Designing a minibinder against Arabidopsis LEA14

The target is LEA14, a probable desiccation-related protein from Arabidopsis thaliana. The binding site is a largely hydrophobic surface where its helical N-terminal segment lies alongside several loops and their neighboring strands.

Target sequence: MASLLDKAKDFVADKLTAIPKPEGSVTDVDLKDVNRDSVEYLAKVSVTNPYSHSIPICEISFTFHSAGREIGKGKIPDPGSLKAKDMTALDIPVVVPYSILFNLARDVGVDWDIDYELQIGLTIDLPVVGEFTIPISSKGEIKLPTFKDFF

Starting binder, 84 residues: SIFHTIAIVAYIAKRGDYYMNIIQSPRSSERQKRIARRELRIVLNDFRMERARAIEEHKNDPHHAKFAEDMIDMLIKAGEKVLN

Structure prediction before any mutation:
Amino acid sequence: MASLLDKAKDFVADKLTAIPKPEGSVTDVDLKDVNRDSVEYLAKVSVTNPYSHSIPICEISFTFHSAGREIGKGKIPDPGSLKAKDMTALDIPVVVPYSILFNLARDVGVDWDIDYELQIGLTIDLPVVGEFTIPISSKGEIKLPTFKDFF
Amino acid sequence: SIFHTIAIVAYIAKRGDYYMNIIQSPRSSERQKRIARRELRIVLNDFRMERARAIEEHKNDPHHAKFAEDMIDMLIKAGEKVLN
Repeated sequence: MASLLDKAKDFVADKLTAIPKPEGSVTDVDLKDVNRDSVEYLAKVSVTNPYSHSIPICEISFTFHSAGREIGKGKIPDPGSLKAKDMTALDIPVVVPYSILFNLARDVGVDWDIDYELQIGLTIDLPVVGEFTIPISSKGEIKLPTFKDFF
Repeated sequence: SIFHTIAIVAYIAKRGDYYMNIIQSPRSSERQKRIARRELRIVLNDFRMERARAIEEHKNDPHHAKFAEDMIDMLIKAGEKVLN
């Protein structure tokens, strides 16, 4: 027979995502560096907290996809909290190997307009209950800076 | 916050589990089971008190209020099954 605590954890896992949740989107992408094997971009992501209280987080994880390919992933340790009823700006480094970049360029043409899917996990840690990850997804289109913009 | 509500409910649930384990164990004496049943009734009352507090705390957030109500009602029902 499942314990009361296990029932509470299962309820939270099943139902918390059914209420309004934070949303995120890419607001800008800057070219940060050009390396021998990869290009580094800095994606500016805005996360909106619709709750009337701040959300204390211990980790933000993210994964970017374009055209069914993963083009970046990472974690932001100790990001602080999301302010109540406000937007929080995050700078997310994205390192794209040239092999992936060339495949994207073939698919999107000369203007570098790419469709992206951003998956963000907000991990919070509650005493006794443990860690929860709130999933946020966003889709959009963004124009990537070219090497000309860097030089 | 709803996360504060979840933490309080989890604390109460953990207390409830301690006494439910005693009630359901074949190793417990009848005296131990009587005491644990009394303590479990206090736990269910603590859930009812937290239910009332959470409704007031989340009165302007109906999705959070319903979430708290449904979670607590499920836990009360589960505890009552052990007492019956």

At the outset, the binder's first helix reaches from the target's loops around Tyr51 and Leu126 to target Leu4, while its third helix lies along the target's helix around Phe11. Each candidate edits the parent sequence, meaning the best design so far. No experiment stands behind these structures or binding outcomes; all are computed predictions.

1. The model says Ala7Ser strengthens the interface. Ala7, in the binder's first helix, has no steady partner, whereas serine rests against target Pro127. No hydrogen bond to the target appears, and binder Phe3 and Ala10 lose contact with target Ile134 and Val129, respectively, so the contacts do not clearly explain the gain. Ser7 joins the parent sequence.

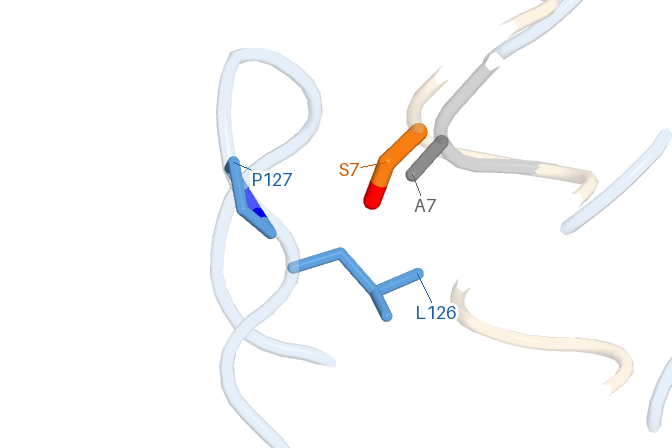
Ala7Ser beside target Leu126 and Pro127, with the old side chain in gray, the new one in orange and target residues in blue. Each close-up shows one of several predicted models, with close polar atoms joined by dashes; only those that persist from model to model count as bonds in the text.

2. Should the binder carry Ser1Gln, its affinity is predicted to fall. The N-terminal serine sits against His53 in a target loop. With the longer glutamine, the binder cannot be placed reliably, which leaves the cause unclear. Ser1 stays.

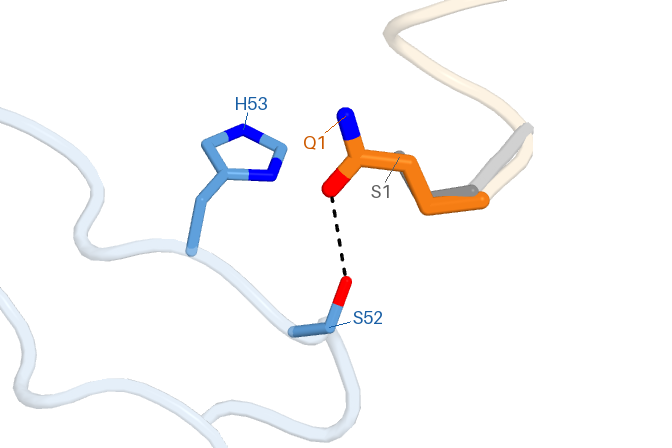
Ser1Gln near target Ser52 and His53, with the old binder laid onto the new pose.

3. The Ala10Gly/Met71Phe/Lys81Glu candidate is predicted to be a better binder than the parent sequence. In the binder's third helix, Met71 touches only target Phe11, while Phe71 spans Ala8, Phe11 and Val12. Binder Gly10 merely grazes target Val128, where alanine packed, and position 81 has no steady contact before or after. Binder Ile6 also picks up target Val129, and binder Tyr11 target Val128. An aromatic ring covering a nonpolar helix face is a plausible source of the gain, but the edits arrive together and none can claim it alone. All three are carried forward.

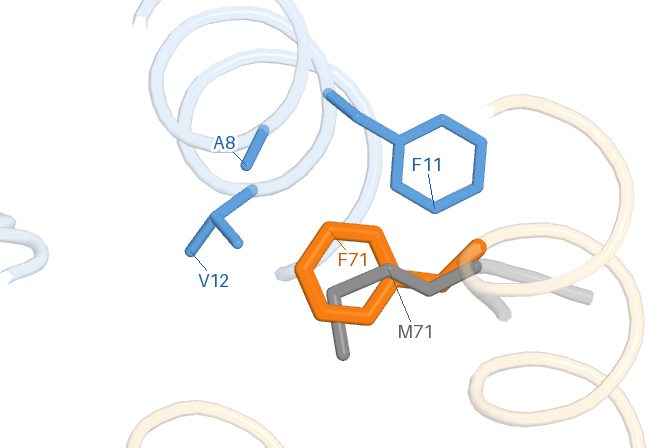
Met71Phe with target Ala8, Phe11 and Val12.

4. With Phe3Met/Asp17Asn/Phe67Met, modelled binding is far weaker than in the parent sequence. Binder Phe3 nestles among target Tyr51, His53, Ile55, Pro56, Ile124 and Leu126; in a shifted pose, Met3 meets Ile19, Tyr51 and Pro127. Binder Met67 keeps target Phe11 and Lys15 but gives up Val12, Leu16 and Ile19. Binder Asn17 preserves the aspartate's hydrogen bonds to target Ser3 and the backbone of Leu4 and Leu5. Lost aromatic packing is therefore the likelier cause, though no edit is isolated. The parent sequence stands.

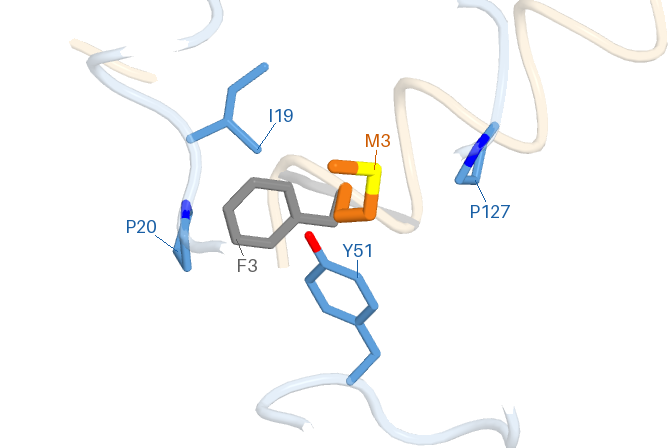
Phe3Met with target Ile19, Pro20, Tyr51 and Pro127, the old binder superimposed on the new pose.

5. Phe67Gln, the model says, leaves the interface about as strong as before. The binder's ring covers target Phe11, Val12, Lys15, Leu16 and Ile19. Glutamine packs only against Leu16, but its amide hydrogen-bonds to the target backbone at Leu16 and Ile19. These polar contacts may make up for the lost hydrophobic ones. With no net gain, Phe67 remains.

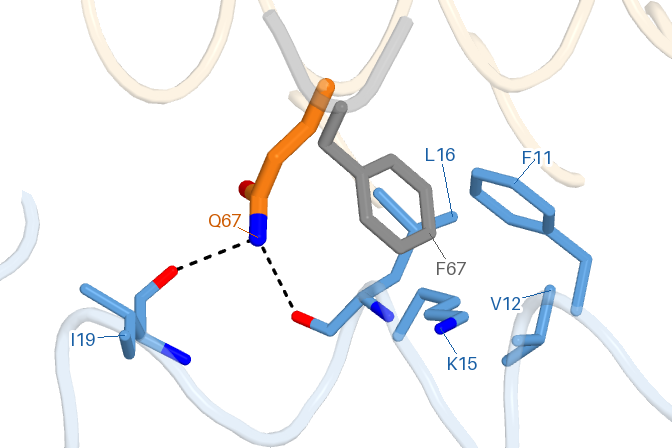
Phe67Gln with target Phe11, Val12, Lys15, Leu16 and Ile19.

6. If the binder carries Ala78Trp, its affinity is expected to hold steady. Late in the third helix, alanine touches target Lys7. Tryptophan keeps that contact, reaches target Leu4 and forms a hydrogen bond to the backbone of target Ala2. Contacts so close to a potentially mobile chain end may be worth little, or losses elsewhere, such as binder Tyr11 leaving target Val128, may cancel them. The edit is not kept.

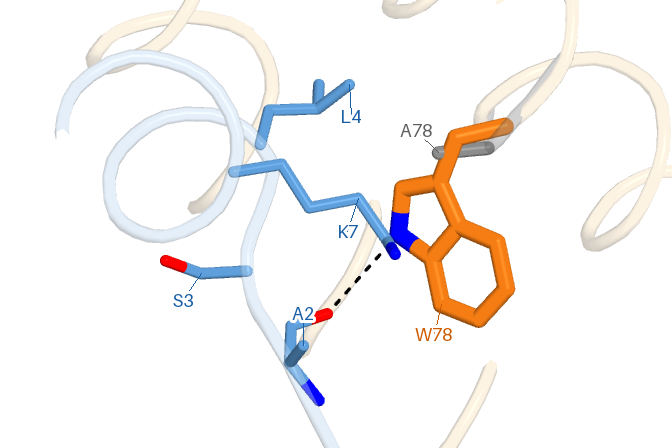
Ala78Trp with target Ala2, Ser3, Leu4 and Lys7.

7. Ile6Tyr/His63Pro/Ala78Glu is predicted to make a far worse binder than the parent sequence. Beforehand, binder Ile6 sits among target Val12, Leu126 and Val129, binder His63 meets target Ile19 and Pro20, and binder Ala78 meets target Lys7. The candidate has no dependable pose to compare. Tyrosine could crowd a site suited to isoleucine, and proline could disturb the third helix, but both ideas are conjecture. All three edits are dropped.

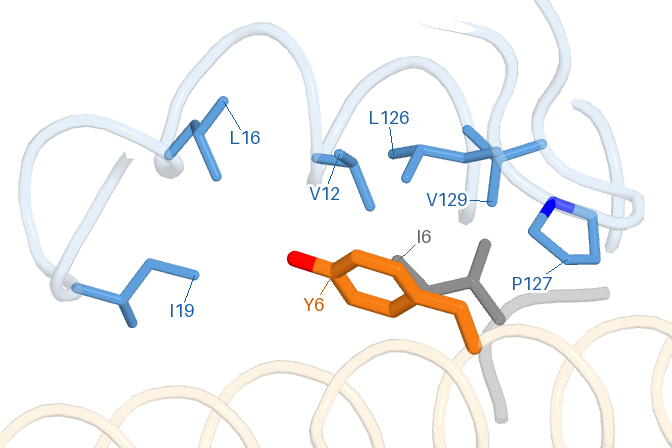
Ile6Tyr with target Val12, Leu16, Ile19, Leu126, Pro127 and Val129.

8. In the Ile2His/Met20Asn/Leu75Tyr candidate, the computed hold on the target is far weaker. In the parent sequence, binder Met20 and Leu75 both press on target Leu4, with Leu75 also reaching target Ala8, while binder Ile2 just brushes target His53. More polar side chains might spoil the hydrophobic cover around Leu4, but the new placement is too uncertain to tell. None is carried forward.

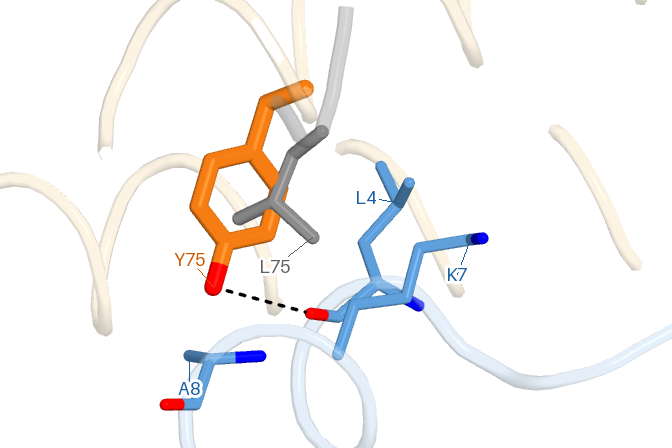
Leu75Tyr with target Leu4, Lys7 and Ala8.

9. According to the model, His64Phe strengthens the interface. Near the start of the binder's third helix, histidine lies against target Ile19 and Tyr51. Phenylalanine keeps both partners and adds target His53. A nonpolar ring probably suits these aliphatic and aromatic neighbors better, since it has no nitrogens that must give up water on burial. Phe64 enters the parent sequence.

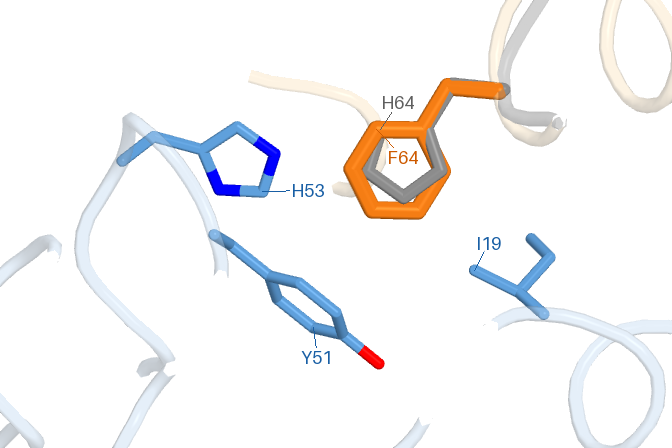
His64Phe with target Ile19, Tyr51 and His53.

10. Should the binder carry Ser1Asp, its predicted affinity stays about level. Aspartate leans on target His53 just as serine does, and its charge brings no new polar bond. Elsewhere, binder Phe3 gains target Leu16 while a few contacts slip, including that of binder Phe64 with target His53. The parent sequence keeps serine.

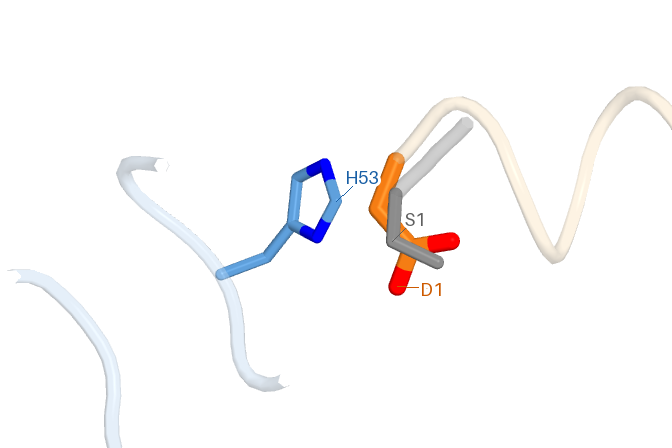
Ser1Asp beside target His53.

11. The Tyr11Arg candidate is modelled to be about as good a binder as the parent sequence. From the first helix, tyrosine touches target Pro127 and Val128, while arginine retains only Val128. The ring's contact with Pro127 thus seems dispensable, but the exchange offers no advantage and Tyr11 stays.

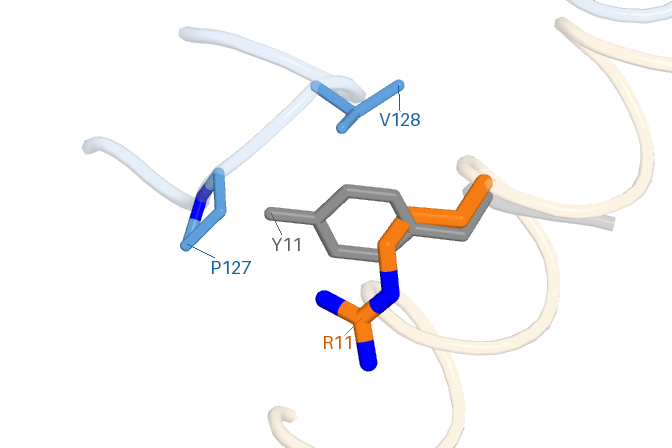
Tyr11Arg with target Pro127 and Val128.

12. With Phe71Tyr, predicted binding is far weaker than in the parent sequence. Both rings contact target Ala8, Phe11 and Val12, but the added hydroxyl finds no hydrogen bond on the target. The binder's N-terminal end also rearranges: its Ser1 and Phe3 leave target His53, and Phe3 trades target Ile55 for Leu16 and Val128. An unsatisfied polar group on a nonpolar patch may be costly enough to alter how the binder sits. The edit is discarded.

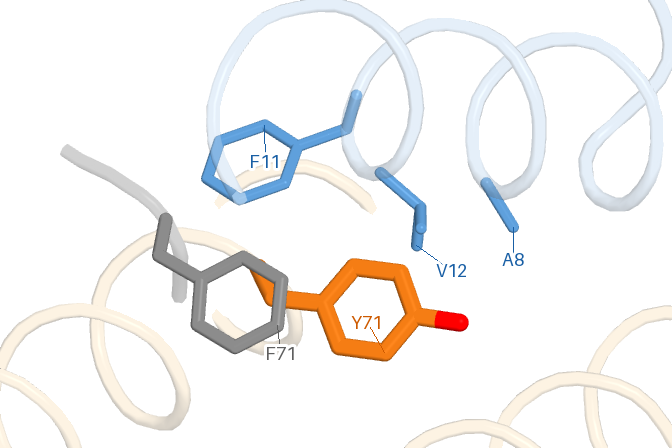
Phe71Tyr with target Ala8, Phe11 and Val12.

13. The model says Ser1His/Tyr11Met/Phe71Trp weakens the interface. Binder His1 still meets target His53, and binder Met11 keeps target Val128 but not Pro127. Trp71 covers the same target residues as phenylalanine and adds a hydrogen bond to the backbone of Ala8, while binder Asp70 loses target Phe11. The bulkier ring may fit less comfortably, although the other edits could also be responsible. The parent sequence is unchanged.

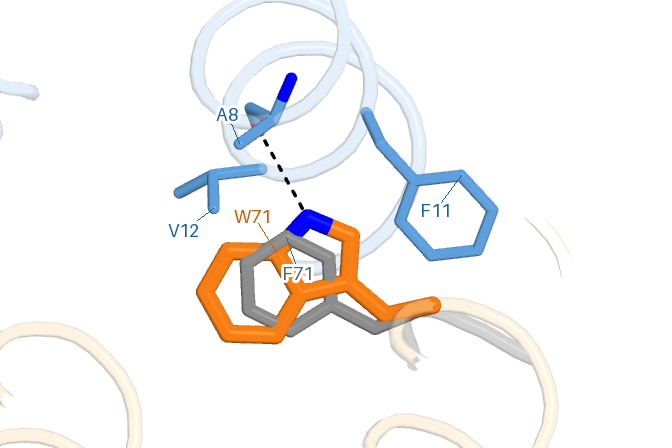
Phe71Trp with target Ala8, Phe11 and Val12.

14. If the binder carries Gln24Asn/His63Tyr/Asp70Glu, its affinity is expected to stay much the same. Binder Asn24 settles against target Met1, which glutamine only skims. Binder Tyr63 and Glu70 inherit their predecessors' target partners, Pro20 and Phe11 respectively. Such similar contacts fit the level result, and the edits are not adopted.

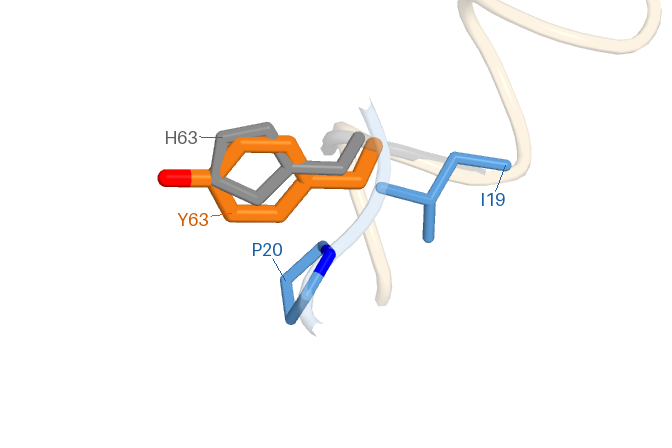
His63Tyr with target Ile19 and Pro20.

15. The His63Met candidate is predicted to bind about as well as the parent sequence. Methionine keeps histidine's contact with target Pro20 and extends to Ile19. Taken with the tyrosine just tried, this suggests that several side chains can lie against this target loop equally well. His63 remains.

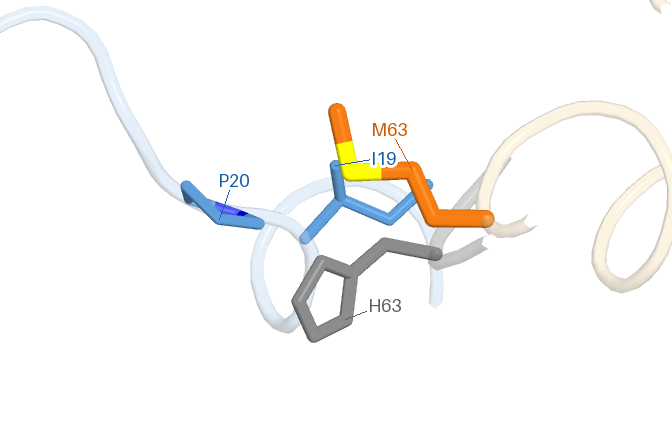
His63Met with target Ile19 and Pro20.

16. In the Ser7Ala candidate, computed binding is about as strong as in the parent sequence. The restored alanine now touches target Pro127, as serine does. The hydroxyl is apparently unnecessary here, and the earlier benefit of serine may have depended on the surrounding sequence, which has since changed. Ser7 is retained.

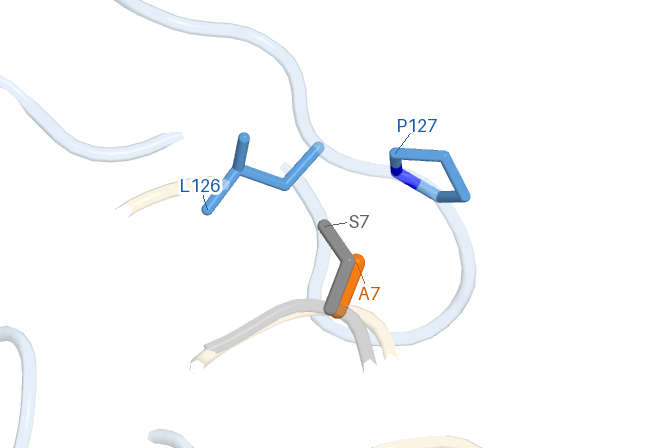
Ser7Ala with target Leu126 and Pro127.

17. Phe64Gln, according to the model, weakens the interface. Where the binder's ring packs against target Ile19, Tyr51 and His53, glutamine makes only glancing contact. Binder Phe3 also exchanges target His53 and Pro56 for Leu16 and Ile134. With both histidine and glutamine faring worse than phenylalanine, this spot appears to prefer a nonpolar ring. Phe64 stays.

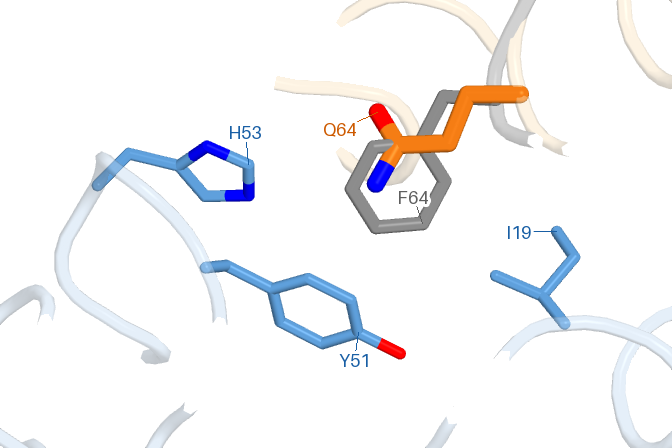
Phe64Gln with target Ile19, Tyr51 and His53.

The best design overall is candidate 9, which differs from the start by Ala7Ser/Ala10Gly/His64Phe/Met71Phe/Lys81Glu. It is predicted to bind far better than the starting design, with moderate confidence in the modelled interface.

Final sequence: SIFHTISIVGYIAKRGDYYMNIIQSPRSSERQKRIARRELRIVLNDFRMERARAIEEHKNDPHFAKFAEDFIDMLIKAGEEVLN

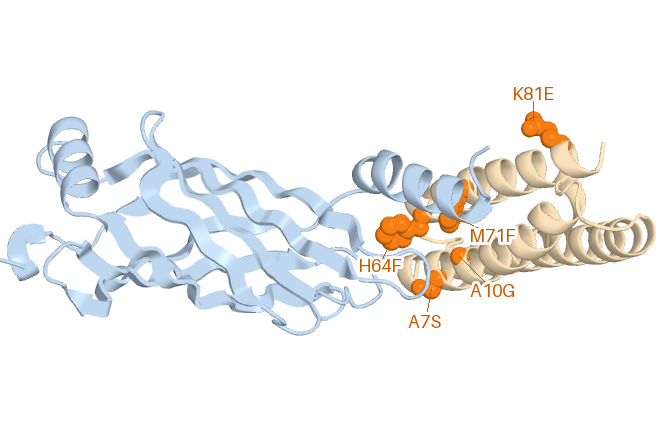
The whole final complex, with the target in pale blue, the binder in pale orange and side chains that differ from the start as orange spheres.

For this target, the predictions favor hydrophobic packing built around phenylalanines. The clearest case is binder Phe64, against target Ile19, Tyr51 and His53. Binder Phe71 suits the helix face formed by target Ala8, Phe11 and Val12. Binder Phe3 bridges the target's loops around Ile55 and Leu126, although it was only replaced alongside other edits. At binder position 67, either phenylalanine's broad packing or glutamine's hydrogen bonds to the target backbone will serve.

Around these rings, the favored design keeps aliphatic Ile6 against target Val12, Leu126 and Val129, and nonpolar Met20 and Leu75 against target Leu4. Binder Asp17 hydrogen-bonds to the start of the target's helix. None of these four was tested alone. There is more freedom at binder positions 11 and 63, position 7 accepts serine or alanine in the final context, and position 78 has room for tryptophan.

The predictions argue most sharply against tyrosine at binder position 71, and also against histidine or glutamine at 64 and glutamine at 1. Combined edits add reasons for caution with tryptophan at 71, proline at 63, methionines replacing the rings at 3 and 67, and more polar residues at 6, 20 and 75. Extra contacts alone do not reliably improve predicted binding; what the models favor is a well-fitting nonpolar side chain on each of the target's main hydrophobic patches.